The starting design is a 90-residue minibinder modelled against a eukaryotic Sm domain-containing protein. Its fourth strand pairs with a strand of the target, and its second helix lies across the neighbouring surface. All structures and binding effects described here are computed, not measured.

Target sequence: MSATKRDPILDLAKFIDQSVQVKFAGGREVRGTLKGYDQLVNLVLDDAVEMFETPGKTRELGLLVCRGTSVMLISPVDGTEEIANPFAQEQDEE

Starting binder sequence: GIKEKYEVFTLPSGKEVRRLIIETKYNRIVFTEEEDGDVLIKIERKRYIPESEKRRLYRELERPVKEFGRAVDPRLEPYAPFFLARILQN

In silico complex, binder last:
């Protein structure tokens, strides 16, 4: 369905209670269980862990509230589907 | 009851960050604002929470949790029910 209009906010609903990986501006990546979100892509992640390029290197964060302005991409850990944050480009990148 | 402590720290960068520490008979909760504005919530459950106590604790915790969220980022206030549900989970 690549030709349909993107609706990334609606796609987050199907990830509730699933493990996701979130990529932030600046390159930080976090995995956690998605417990909540809003239309600005603020996210609540449970059991969140920051991931680093070095294999096995992680930092436990716990219950994390992510600012939507920092979120670039959200993907399920066990899937191939990715959701770009449509508001990540609203500043001056275009 | 609950015991709560609200702290504001100034980091070397000059940025103020906030911490809320809540101690109940059943658990200890620490909300920490990170320098980048994210919020970490650490929950340590010490005892099983009886169902009758959950309703009382929810009422006692709602205001400090909402006020902390609002102080950090007003968009966090609507998430208070998620935080409270997690805090009270056995």
């Amino acid at each position: 369905m690549s030709a349909t209009k993107r609706d990334p906010i609606l796609d987050l609903a199907k990830f509730i209670d699933q493990s996701v990986q979130v990529k932030f501006a600046g390159g930080r990546e976090v995995r956690g269980t998605l417990k909540g979100y809003d239309q600005l892509v603020n996210l609540v992640l449970d059991d969140a862990v920051e991931m680093f390029e070095t294999p096995g290197k992680t930092r436990e964060l716990g219950l994390l509230v992510c600012r939507g302005t920092s979120v670039m991409l959200i993907s399920p850990v066990d899937g191939t589907e990715e959701i770009a944050n449509p508001f990540a480009q609203e500043q001056d990148e275009e | 009851g609950i015991k709560e402590k609200y702290e504001v720290f100034t980091l070397p960068s000059g940025k103020e960050v906030r911490r809320l520490i809540i101690e109940t008979k059943y658990n200890r909760i620490v909300f920490t604002e990170e320098e980048d504005g994210d919020v970490l919530i650490k929950i340590e459950r010490k005892r099983y929470i009886p169902e009758s106590e959950k309703r009382r604790l929810y009422r006692e915790l709602e205001r400090p949790v909402k006020e902390f969220g609002r102080a950090v980022d007003p968009r966090l206030e609507p998430y208070a029910p998620f935080f409270l549900a997690r805090i009270l989970q056995n």

On the strand, binder V39 and I41 form backbone hydrogen bonds with target V65 and L63. On the helix, binder L76, Y79 and F83 cover a patch that includes target V44 and V65. Around them, salt bridges reach target R28, D46 and R67. Each mutant is compared with the reference, the best design so far, which at first is this one.

## R86->Y

Binder R86, on the helix, forms a salt bridge with target D46 and leans on target L63. What happens with tyrosine in its place?

Prediction: The mutant is expected to be a weaker binder and is set aside. It has no reliably modelled position on the target, but a neutral ring cannot form the salt bridge, which may be part of the cost.

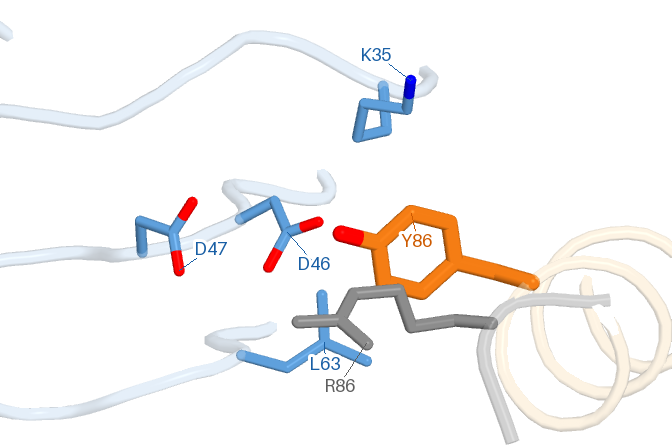
R86->Y laid onto the reference pose, with the old side chain in gray, the new one in orange and target K35, D46, D47 and L63 in blue. Here and below, any dashes link polar atoms that lie close in one sampled model; the discussion ignores those that don't recur across predictions.

## L40->P

Binder L40 sits in the pairing strand, against target L61 and L64. How does proline fare here?

Prediction: The mutation is computed to be unfavorable, so leucine stays. No dependable complex emerges. Proline lacks an amide hydrogen and restricts the backbone, so it probably distorts the strand that pairs with the target.

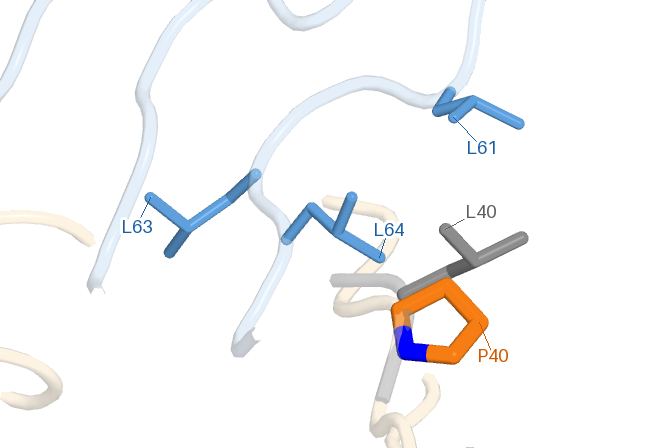
L40->P beside target L61, L63 and L64.

## I41->W

Binder I41 both touches target L63 and hydrogen bonds to its backbone. What does the much larger tryptophan do?

Prediction: It is expected to reduce affinity sharply and is dropped. The binder's placement becomes uncertain, plausibly because the indole is too bulky to let the strands meet.

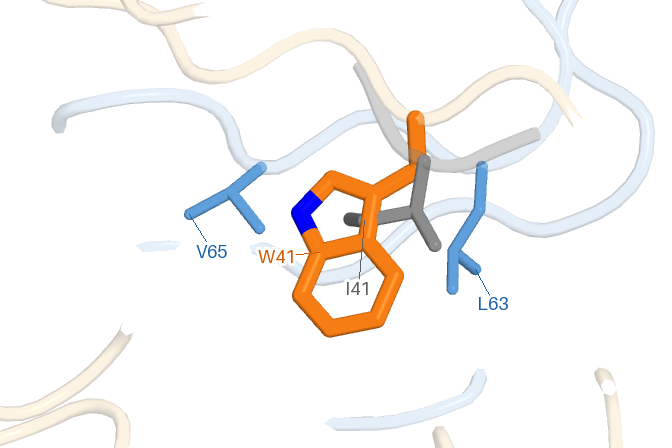
I41->W with target L63 and V65.

## K42->Y

Next along the strand, binder K42 only grazes target E60, L61 and G62. Does a tyrosine here make a difference?

Prediction: The mutation is predicted to diminish binding, and lysine is retained. The mutant cannot be placed with confidence, and the faint original contacts do not explain the loss.

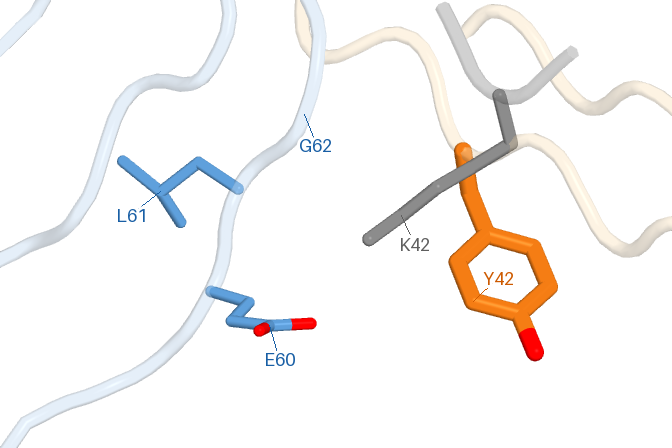
K42->Y near target E60, L61 and G62.

## E23->D

Binder E23, on the second strand, makes no lasting contact with the target. What follows from shortening it to aspartate?

Prediction: Computed binding is about the same, and the reference stands. Aspartate also stays clear of the target, and keeping the charge presumably disturbs little else.

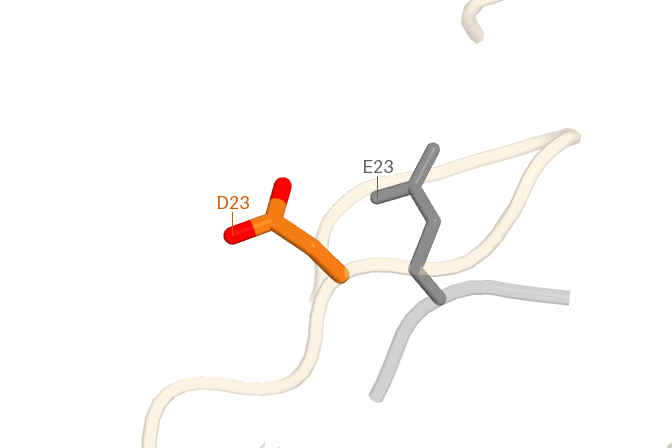
E23->D, with no target residue close enough to be drawn.

## F82->A

Binder F82 projects from the helix onto target K35. What if it is trimmed to alanine?

Prediction: A weaker binder is expected, so the mutation is not kept. There is no trustworthy model of the new contacts, but a methyl group probably cannot cover the hydrocarbon stretch of that lysine as the ring does.

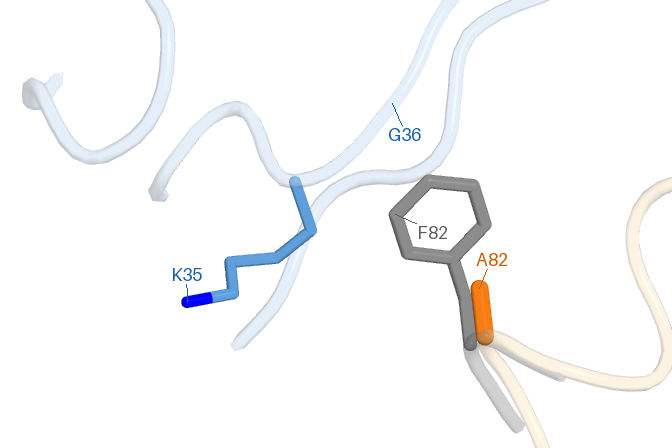
F82->A laid onto the reference pose, beside target K35 and G36.

## F82->E

Suppose binder F82, resting on the positively charged target K35, becomes glutamate instead. Which way does binding move?

Prediction: This mutation is computed to be unfavorable, and phenylalanine remains. The complex is too uncertain to show a salt bridge. Together with alanine, the result suggests that this spot favors a broad nonpolar surface over a complementary charge.

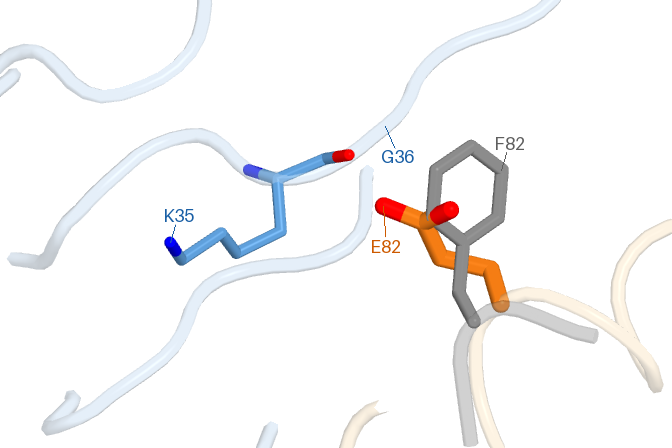
F82->E next to target K35 and G36.

## I41->F

Back on the strand, binder I41 lies against target L63. How does phenylalanine, smaller than tryptophan, compare with isoleucine?

Prediction: It is predicted to diminish binding and is discarded, again without a well-defined complex. Both aromatic residues lose ground, so a compact, beta-branched side chain likely fits this position better.

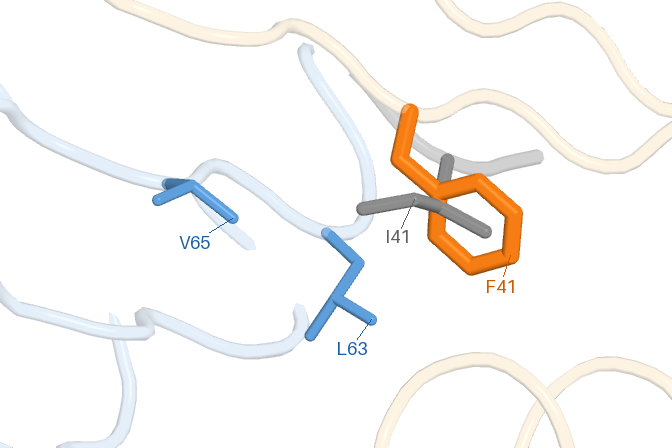
I41->F with target L63 and V65.

## R75->K

Binder R75, early in the helix, touches L40 in a loop of the target. What changes with lysine?

Prediction: Expected affinity hardly moves, and arginine stays. Lysine still touches target L40, although binder Y79 loses contact with target G36. Either long, positive side chain seems to serve.

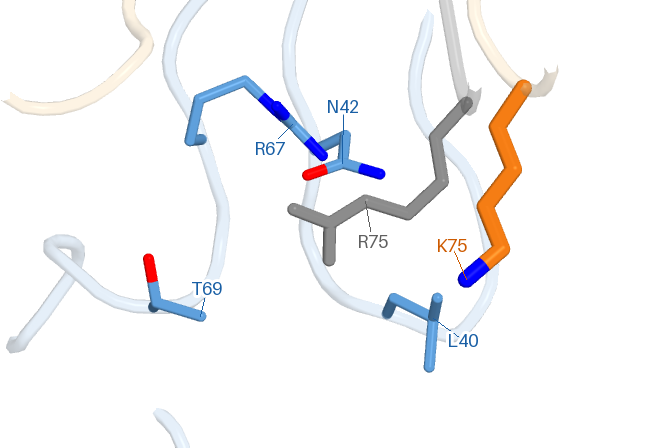
R75->K among target L40, N42, R67 and T69.

## D38->N

Binder D38, on the pairing strand, forms a salt bridge with target R28, touches target L64 and hydrogen bonds to the backbone of target R67. What comes of swapping it for neutral asparagine?

Prediction: The mutation is predicted to boost binding greatly, and this mutant becomes the reference. N38 keeps the hydrogen bond but trades target R28 and L64 for packing against target F24 and C66. An amide is probably easier to bury beside these nonpolar residues than a carboxylate, and it can donate hydrogen bonds as well as accept them.

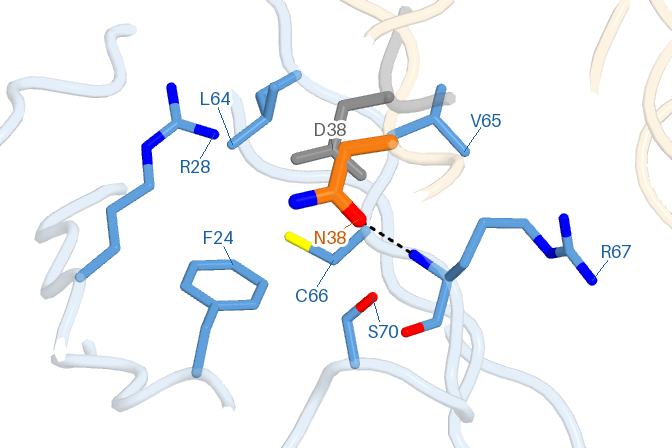
D38->N surrounded by target F24, R28, L64, C66 and R67.

## L40->V

With N38 carried forward, binder L40 still meets target L61 and L64. How does the smaller valine do?

Prediction: The mutation is computed to be roughly neutral and is not adopted. Valine keeps target L61 but no longer reaches L64. That contact appears dispensable, which supports the idea that proline's problem lies in the backbone.

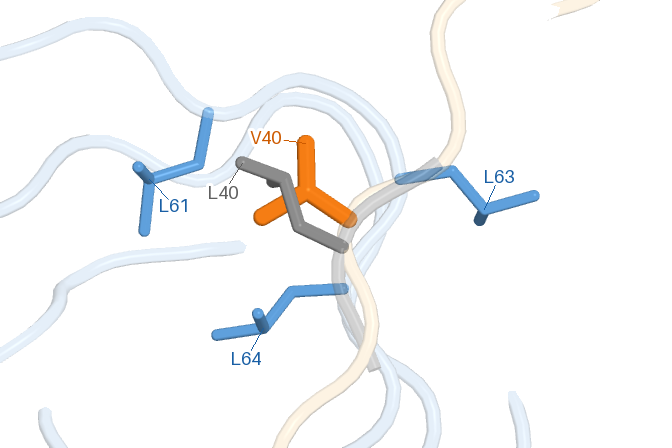
L40->V beside target L61, L63 and L64.

## I41->W alongside N38

In the current reference, binder I41 still pairs with and touches target L63. What does tryptophan do in this setting?

Prediction: The mutant is expected to be a far weaker binder, with no reliable placement, and isoleucine stays. Asparagine nearby apparently does nothing to relieve the presumed crowding.

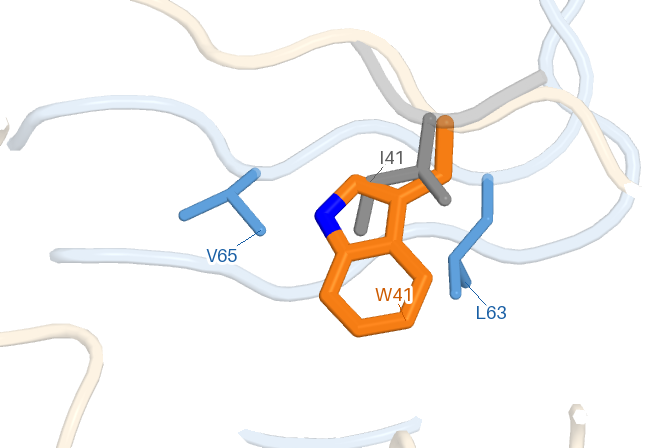
I41->W shown with target L63 and V65.

## Y79->M

Binder Y79, on the helix, now rests on target G36, Y37 and V44 and hydrogen bonds to the backbone of target Y37 and D38. What is the effect of methionine, which has neither ring nor hydroxyl?

Prediction: It is expected to enhance affinity greatly, and the mutant carrying N38 and M79 becomes the reference. Methionine gives up those hydrogen bonds, keeps the packing and extends it to target D38, N42, L43 and V65. A flexible nonpolar chain likely follows this surface more closely than a rigid ring.

Other contacts shift too. Binder R75 gains a backbone hydrogen bond to target N42, binder L76 reaches target R67, and binder F82 exchanges target L63 for G36. Binder V39 and D73 stop packing against target V65 and R67, respectively.

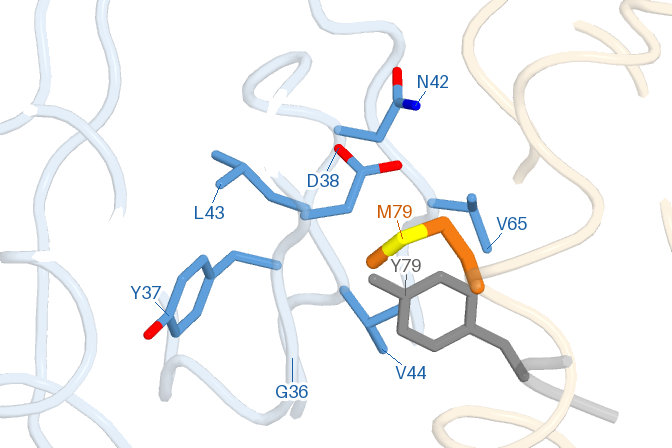
Y79->M amid target G36, Y37, D38, N42, L43, V44 and V65.

## L40->I

Binder L40 continues to touch target L61 and L64. Does its isomer isoleucine behave differently?

Prediction: Modelled binding is essentially unchanged, so the reference holds. Isoleucine keeps target L61 and loses L64, while hydrogen bonds involving backbone atoms appear between binder D36 and target R67 and between binder K42 and target E60. The position seems to accept various aliphatic residues that suit a strand.

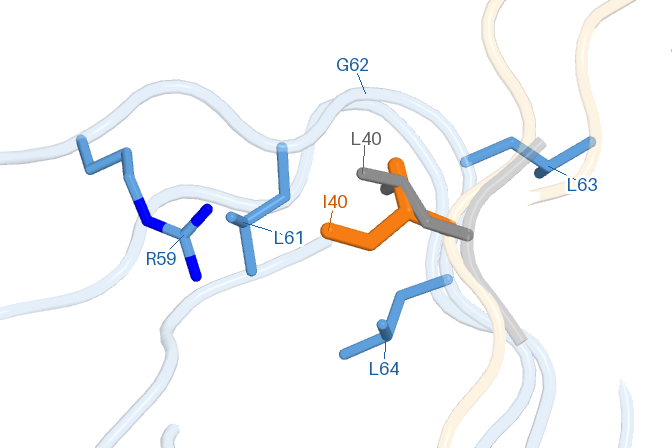
L40->I near target R59, L61, G62, L63 and L64.

## R86->K

Binder R86 lies against target D46 and L63 and forms a salt bridge with the aspartate. What happens when lysine supplies the positive charge?

Prediction: The mutation is computed to be strongly unfavorable, and arginine is kept. Lysine preserves the salt bridge and the L63 contact but no longer packs against D46. Binder R75 loses its hydrogen bond to target N42 and binder M79 loses target D38, though binder V39 regains packing with target V65.

Taken with tyrosine, this suggests that arginine's reach and flat guanidinium group matter beyond charge alone. The contact changes only partly explain so large an effect.

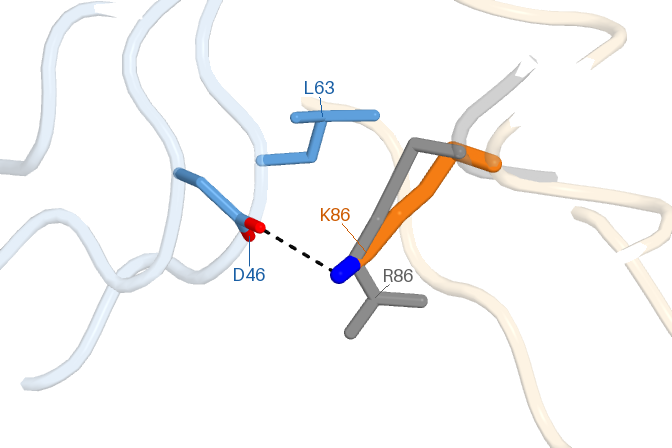
R86->K facing target D46 and L63.

## D73->S

Binder D73, in the loop before the helix, forms a salt bridge with target R67. What does serine do here?

Prediction: The mutant is expected to bind about as well as the reference, which is retained. Serine has no steady target contact. Binder R75 loses its hydrogen bond to target N42 and binder L76 loses target N42 and R67, while binder N38 picks up target F24. The salt bridge may add little because water competes for both charges.

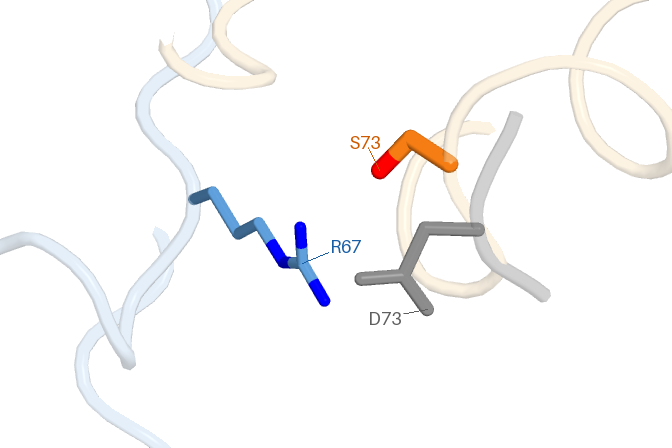
D73->S opposite target R67.

## V39->I

Binder V39 pairs with target V65 through the backbone. What does the extra carbon of isoleucine change?

Prediction: Predicted affinity stays level, and valine remains. Isoleucine keeps the hydrogen bond and adds side-chain contact with target V65, so the backbone pairing is probably this position's main contribution.

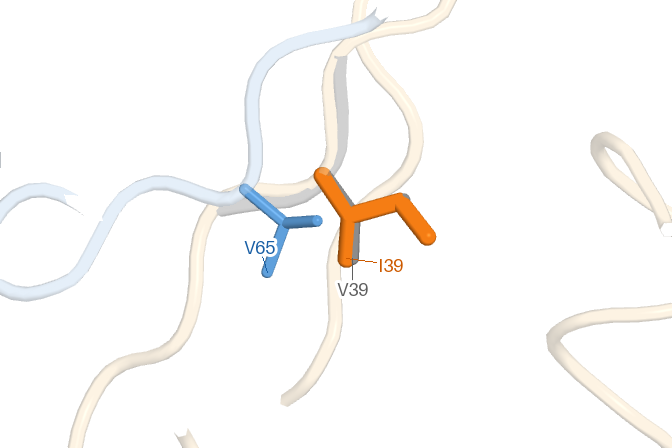
V39->I against target V65.

## What the target favors

The best design overall carries D38->N and Y79->M and is expected to be a far stronger binder than the starting design, with a confidently modelled interface.

Final binder sequence: GIKEKYEVFTLPSGKEVRRLIIETKYNRIVFTEEEDGNVLIKIERKRYIPESEKRRLYRELERPVKEFGRAVDPRLEPMAPFFLARILQN

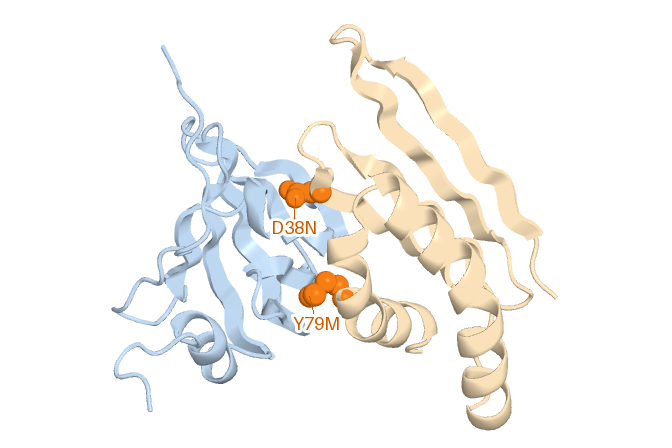
The whole final complex, with the target in pale blue, the binder in pale orange and the side chains from D38->N and Y79->M as orange spheres.

The predictions favor an undistorted binder strand paired with target L63 and V65. Along it, they prefer neutral asparagine to aspartate at position 38, near target C66, and compact isoleucine at 41. Position 39 accepts valine or isoleucine, and position 40 accepts either of these or leucine. They disfavor proline at 40, phenylalanine or tryptophan at 41, and tyrosine at 42.

On the binder helix, the predictions favor flexible, nonpolar methionine at 79 against the surface around target Y37 and V44, phenylalanine at 82 over target K35, and arginine at 86 against target D46. They argue against alanine or glutamate at 82, and against tyrosine or even lysine at 86. Binder positions 23, 73 and 75 appear more forgiving, at least toward the mutations tried.